User: A tyrosine sits on a helix of my target, a bacterial AlpA family phage regulatory protein, and a 94-residue minibinder gathers its side chains around that ring. How do the two fit together?

Target: MSQSPPALNVPSVGFMRLSQVLKIIPVGKTLWYAGVKEGRFPQPVKLGPRTAAYRVQDITALIERLGQNERVA

Starting binder: GEEEEEEREAELLLEFIEEALGNGDVDEDLVLAVVENAYERQNSPSAQRTYKNLLRHLKRNDPEFFEELKEYVKEDFDPDVVRFFDRIIREVEQ

Advisor: The binder's L13, F16, L30 and A33, on helices 1 and 2, surround the target's Y33. Farther out, acidic binder residues pair with the target's R17, K29, K37 and R50. Every structure and binding change described here is a computational prediction, not an observation. Each trial is compared with the reference, the best design so far, which is initially the starting binder.

User: What happens with E9Q, D25E and D29P?

Advisor: This trial scores far below the reference, and no reliable bound structure emerges. The binder's D29, in helix 2, normally forms a salt bridge with target R17 and rests against target L18. Proline removes the charge and constrains the backbone, a plausible cause, though the other replacements may contribute.

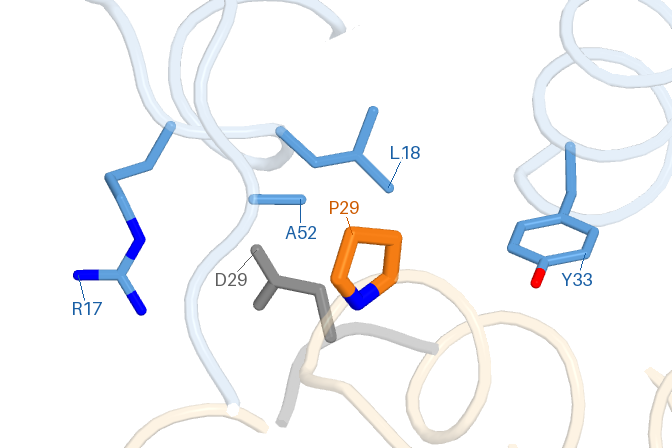
D29P near target R17, L18, Y33 and A52, with the old side chain gray, the new one orange and target residues blue. Each close-up shows one of several predicted models, with close polar atoms joined by dashes; the discussion ignores those that don't recur across predictions.

User: And R8E, E9Q and L12E, all in helix 1?

Advisor: They also score far below the start. Binder position 8 loses its salt bridge to target E38, while 9 and 12 give up their packing on target L31, A34 and E38. The bridge from binder E19 to target K37 goes too. The new acids may be repelled by E38, loosening the helix.

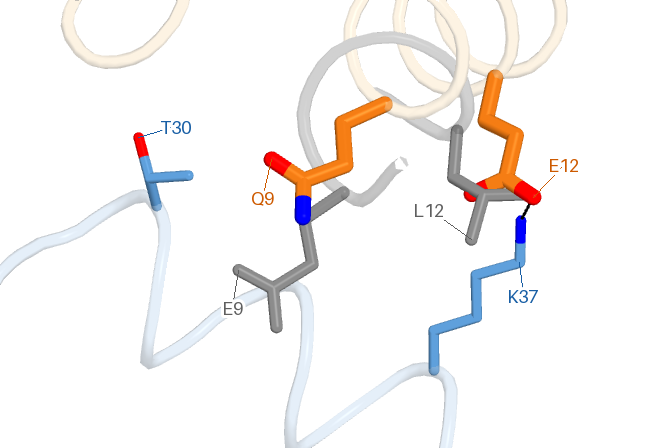
L12E and E9Q with target T30 and K37, the old binder overlaid on the new pose.

User: What about E15D with A33F?

Advisor: The pair scores above the start and becomes the reference. Binder D15 lies against target K37, as the glutamate does. In helix 2, F33 keeps alanine's contacts with target K29 and Y33 and also reaches T30. The ring probably fills spare room, although its effect cannot be separated from that of E15D.

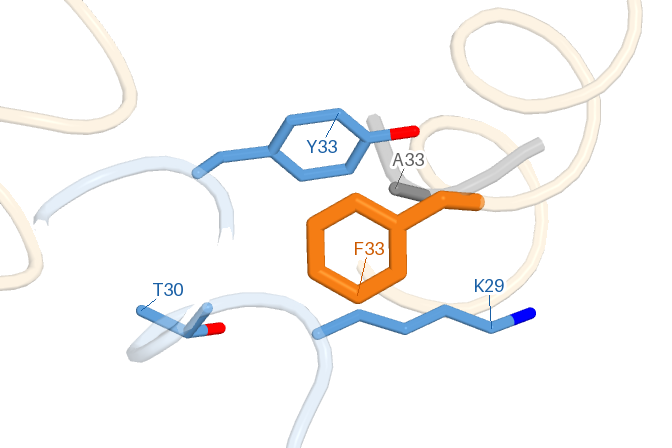
A33F beside target K29, T30 and Y33.

User: How do A10L, L12Y, F16L and D27E fare?

Advisor: Far below the new reference, with no dependable placement on the target. In the reference, binder F16 covers target Y33, V36 and K37, and L12 meets target A34 and E38. Losing a flat ring while adding bulk nearby could spoil the fit of helix 1, but the loop replacement at 27 is also a suspect.

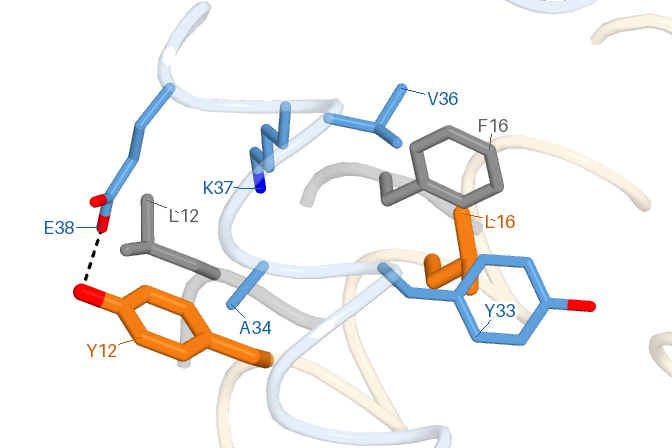
F16L and L12Y with target Y33, A34, V36, K37 and E38.

User: Suppose the replacements are G1S, F16Y and F65W.

Advisor: That design scores above the reference, so all three carry forward. Binder Y16 still covers target Y33, V36 and K37, W65 in helix 4 still leans on target R50, and position 1 makes no lasting contact. Tryptophan offers arginine a broader aromatic face, which might help, but the unchanged partners leave the gain unexplained.

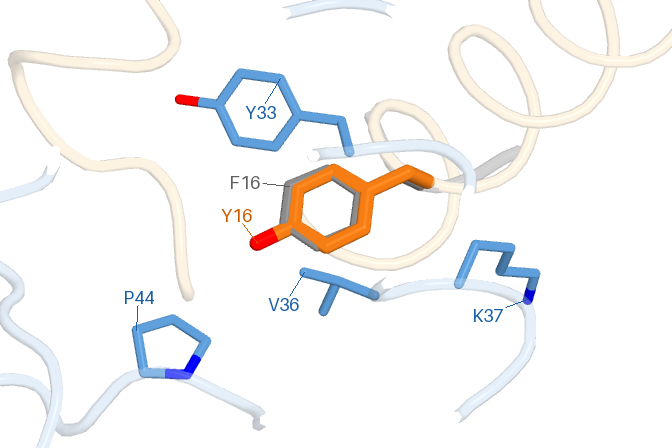
F16Y among target Y33, V36, K37 and P44.

User: What do D29W and F33L do?

Advisor: They score far below the reference, leaving the binding arrangement uncertain. Tryptophan cannot replace aspartate's charge pairing with target R17, and leucine offers less surface than phenylalanine to target K29, T30 and Y33. Either could unsettle helix 2.

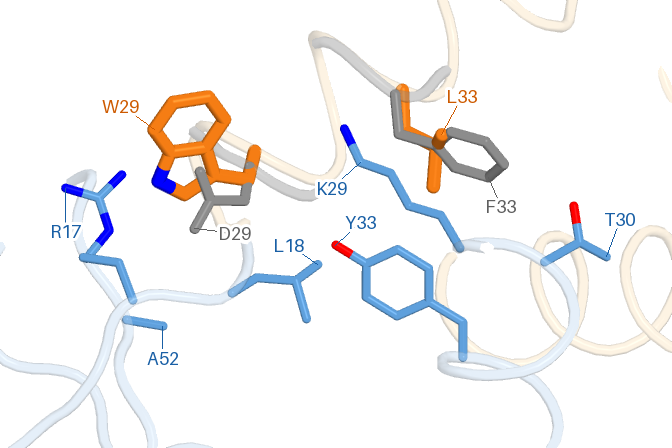
D29W and F33L on the earlier pose, with target R17, L18, K29, T30, Y33 and A52.

User: And E9Q together with F33R?

Advisor: This trial scores about level with the reference, which stays. Binder Q9 keeps the packing on target L31 and A34, so a charge there seems dispensable. Binder R33 lies along target K29 and Y33 and hydrogen-bonds to T30. Its long stem and polar tip may together stand in for the ring.

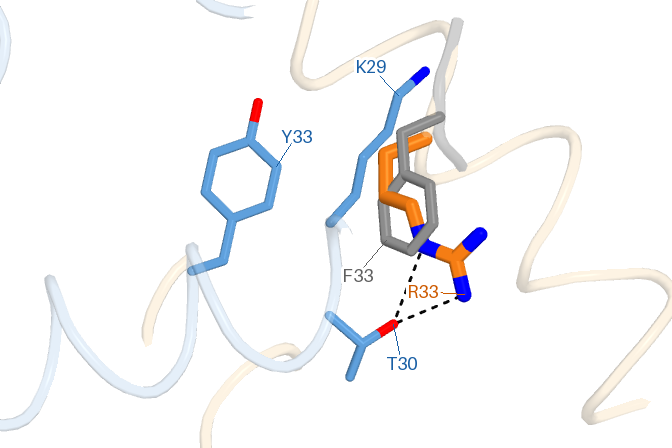
F33R beside target K29, T30 and Y33.

User: How about E9D and D29A?

Advisor: The result is far below the reference, without a trustworthy model of the complex. Aspartate at 9 may be too short to reach target L31 and A34. Alanine at 29 is unlikely to clash, so any harm there probably comes from losing the bridge to target R17 or the contact with L18.

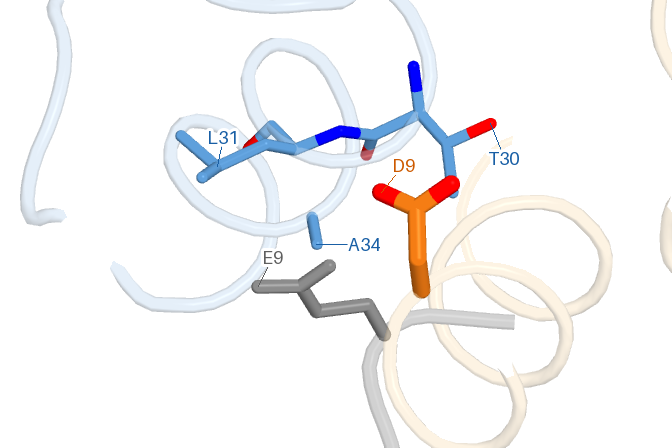
E9D on the earlier pose, near target T30, L31 and A34.

User: What comes of E19D, G24W, D27Q and D29V?

Advisor: Together they score far below the reference, and the binder finds no clear position. In the reference loop, G24 hydrogen-bonds through its backbone to target K46, and D27 touches target A52. Larger residues might distort that loop, while valine at 29 again removes a partner of target R17.

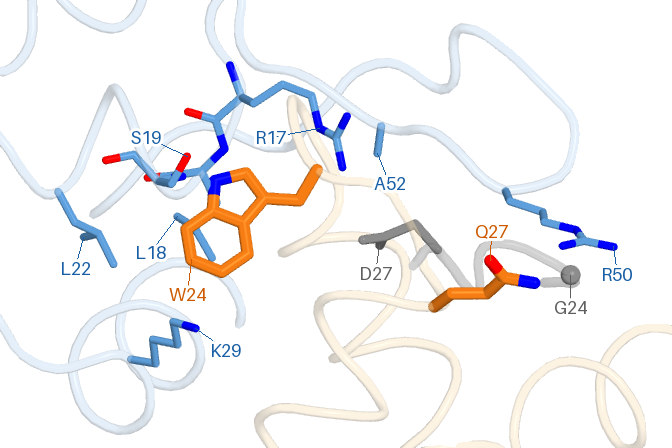
G24W and D27Q on the earlier pose, with target R17, L18, S19, L22, K29, R50 and A52.

User: What about A10G with F33W?

Advisor: It scores far below the reference. Binder W33 still meets target K29, T30 and Y33, and position 10 loses only a glancing touch on T30, so the contacts explain little. Glycine may destabilize helix 1, or the larger ring may fit awkwardly.

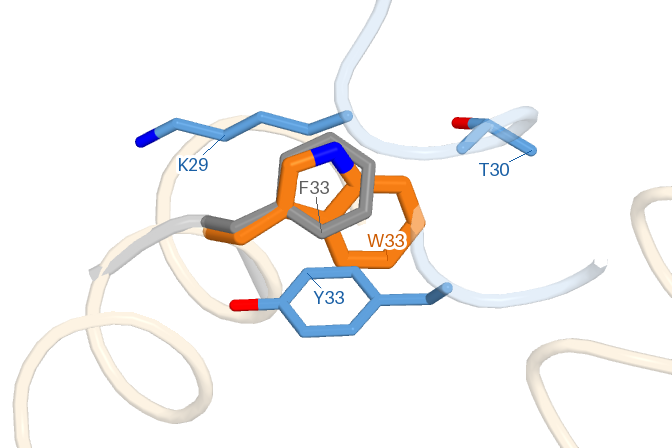
F33W with target K29, T30 and Y33.

User: And D15Q plus L30D?

Advisor: This pair lands far below the reference, with no convincing complex. Binder L30 packs against target Y33 and makes a backbone hydrogen bond to it. Burying a carboxylate beside that ring is probably costly, and D15Q also removes a negative charge near target K37.

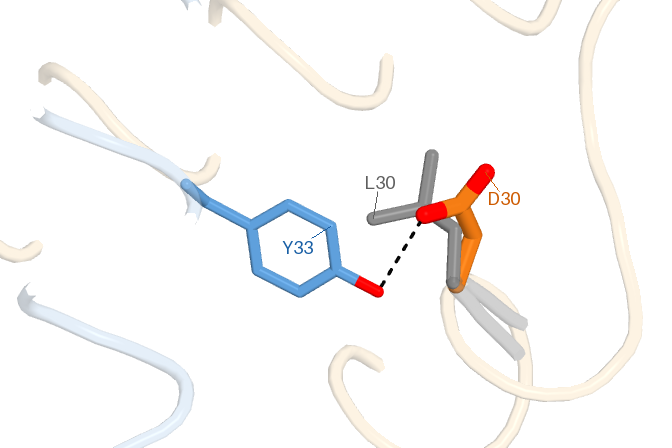
L30D next to target Y33.

User: Where do E9I and D27F land?

Advisor: Far below the reference, and their contacts cannot be reliably assigned. Both swap acids for hydrophobic groups. Branched isoleucine may sit poorly on target L31 and A34, or phenylalanine may crowd the place where the binder loop meets target A52.

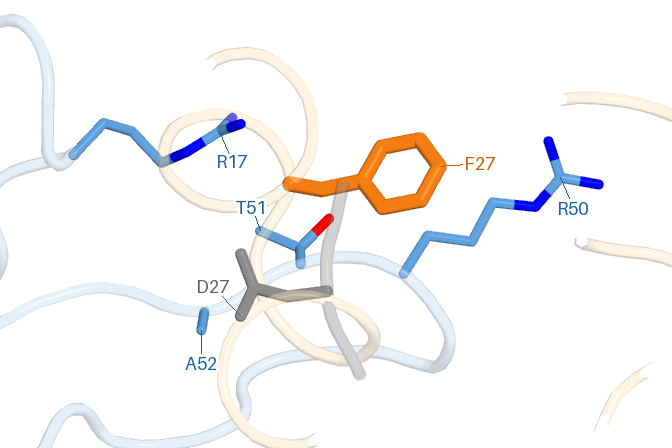
D27F on the earlier pose, near target R17, R50, T51 and A52.

User: What is predicted for Y16I and D29F?

Advisor: A score far below the reference, with the docking unresolved. The binder gives up both its ring over target Y33, V36 and K37 and the D29 bridge to target R17. Either loss could be responsible.

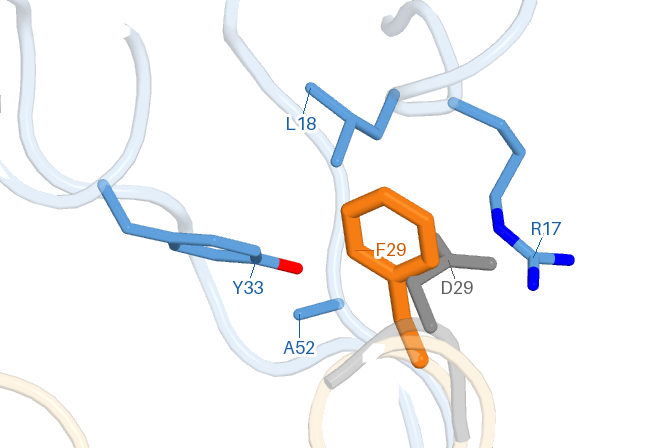
D29F on the earlier pose, with target R17, L18, Y33 and A52.

User: How about A10N, L12V, D27L and E68D?

Advisor: These score far below the reference. Binder L27 meets target K46, R50 and T51 in place of A52. Binder D25 gains a salt bridge to K46, but G24 loses its backbone bond there, and the shorter D68 no longer bridges to R50. In helix 1, V12 adds a contact with target K37 while D15 loses its own, and E9 leaves target A34. The new contacts apparently fail to repay those lost.

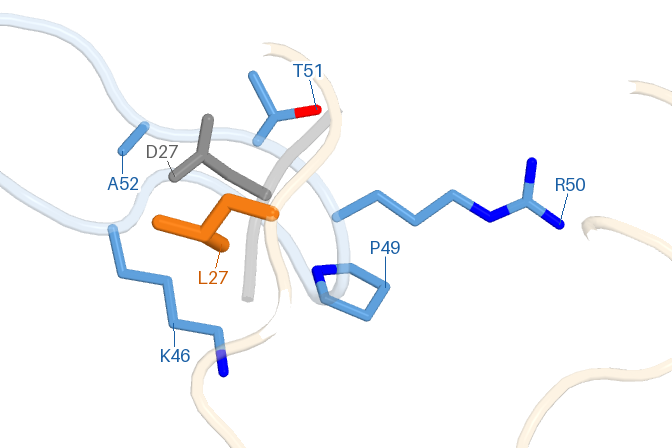
D27L among target K46, P49, R50, T51 and A52.

User: And Y16H with E28L?

Advisor: The design scores far below the reference and has no well-defined bound position. In the reference, binder E28 bridges to target R17 and shares a backbone hydrogen bond with target R50. Leucine could keep the backbone bond but not the bridge. Histidine, smaller and more polar than tyrosine, may also cover target Y33 and V36 less well.

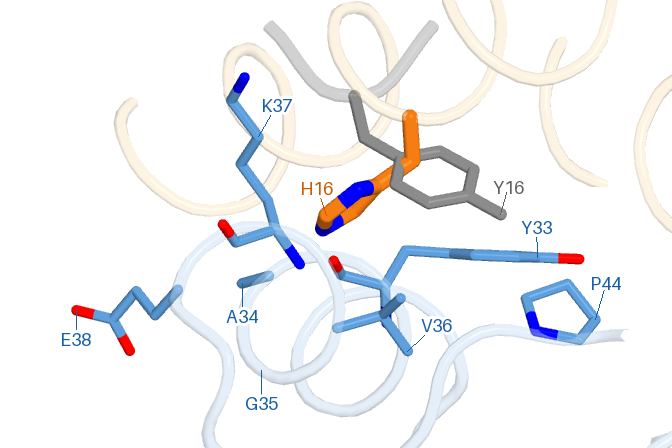
Y16H on the earlier pose, with target Y33, V36, K37 and their neighbors.

User: What happens with L13A, E19D, G24N and V26I?

Advisor: This combination scores above the reference and takes its place. The backbone hydrogen bond to target K46 moves from binder position 24 to I26. Binder D19 keeps the bridge to target K37, which L12 now touches too. Binder A13 retains target T30 but leaves Y33, and L30 loses its hydrogen bond to Y33. A smaller residue at 13 or a better seated loop might help, but neither is tested alone.

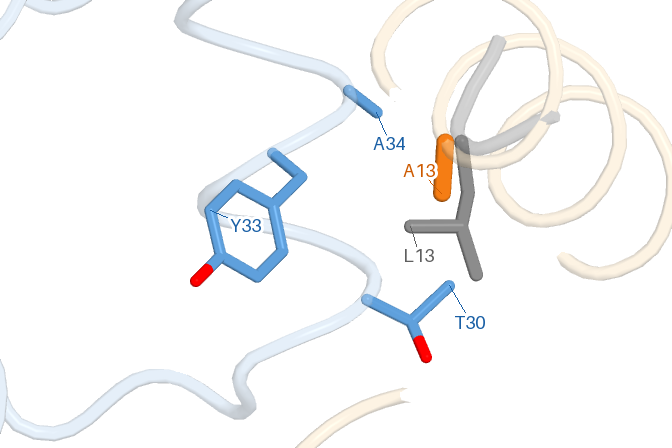
L13A beside target T30, Y33 and A34.

User: What about L12A and D76E?

Advisor: They score roughly even with the reference and are not kept. Binder A12 touches target A34 but no longer K37 or E38, while D19 adds packing on K37. Position 76 has no steady contact either way. Leucine's extra reach therefore looks nonessential here.

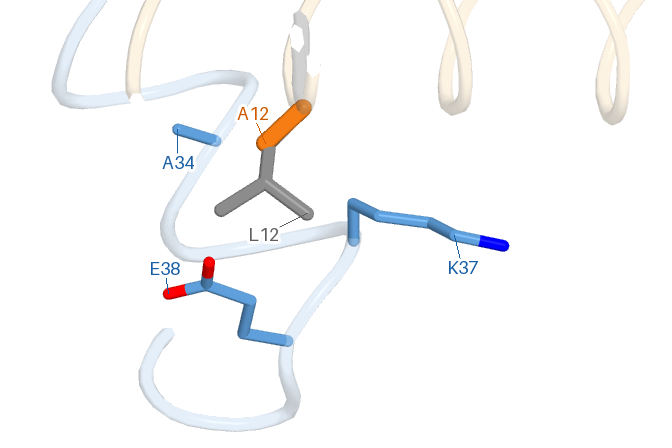
L12A with target A34, K37 and E38.

User: How do N24W and D29R compare?

Advisor: They fall far below the reference, with no credible binding geometry. Binder N24 only grazes target K46, whereas D29 pairs with target R17. Arginine at 29 would turn that attraction into repulsion, the likelier cause, though tryptophan in the loop may add to it.

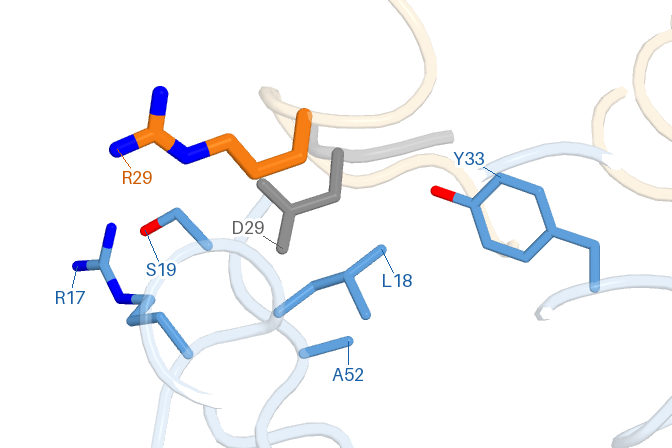
D29R near target R17, L18, S19, Y33 and A52.

User: And D15N, N24Q, D27G and D62G?

Advisor: This trial scores far below the reference, and the binder's placement is uncertain. It strips acids that face a basic surface: binder D15 by target K37, D27 by A52, and D62, which bridges to R50. The glycines may also make the loops too flexible.

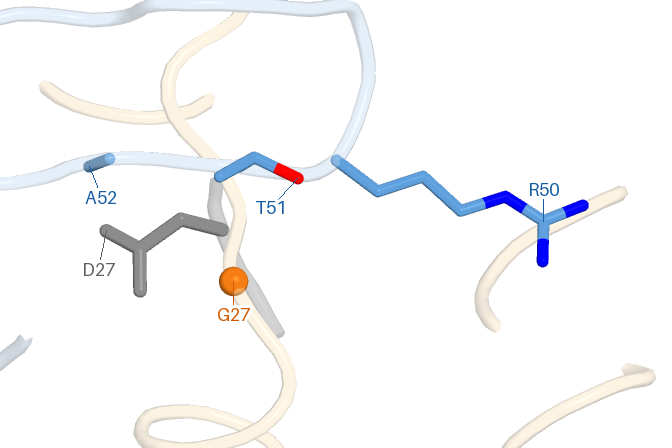
D27G on the earlier pose, with target R50, T51 and A52.

User: Which design is best overall?

Advisor: The one carrying G1S, L13A, E15D, F16Y, E19D, G24N, V26I, A33F and F65W. It scores far above the start, and its interface is predicted with confidence.

Final binder: SEEEEEEREAELALDYIEDALGNNDIDEDLVLFVVENAYERQNSPSAQRTYKNLLRHLKRNDPEWFEELKEYVKEDFDPDVVRFFDRIIREVEQ

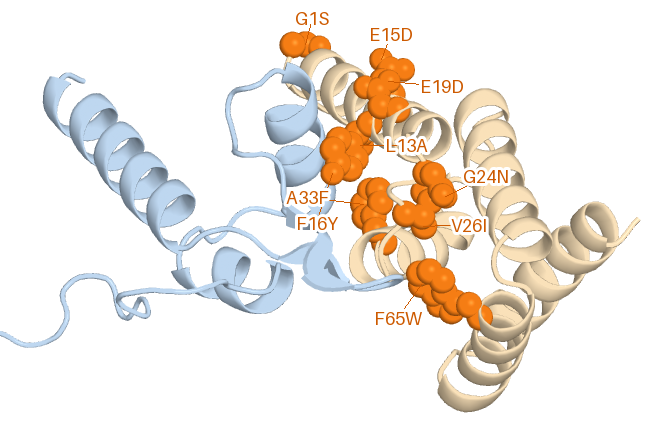
The whole final complex, with the target pale blue, the binder pale orange and side chains that differ from the start as orange spheres.

User: So what does this target want from a binder?

Advisor: The predictions favor a nonpolar patch around target Y33: tyrosine or phenylalanine at binder position 16, leucine at 30 and phenylalanine at 33, where arginine also seems tolerated. Around that patch they favor acids facing the target's basic residues: binder D19 for K37, E28 and D29 for R17, E36 for K29, and D62 and E68 for R50, against which W65 also packs. Binder R8 supplies the opposite charge for target E38. Backbone hydrogen bonds tie binder positions 26 and 28 to target K46 and R50, with a compact aspartate between them. There appears to be room for glutamine at 9 and alanine at 12 or 13.

Every trial replacing binder D27 or D29 scores far below its reference, so both are best kept. The predictions also discourage acids at 12 or 30, leucine, isoleucine or histidine at 16, and glycine at 10 combined with tryptophan at 33. Because the replacements always come in groups, each of these single-position preferences remains an inference.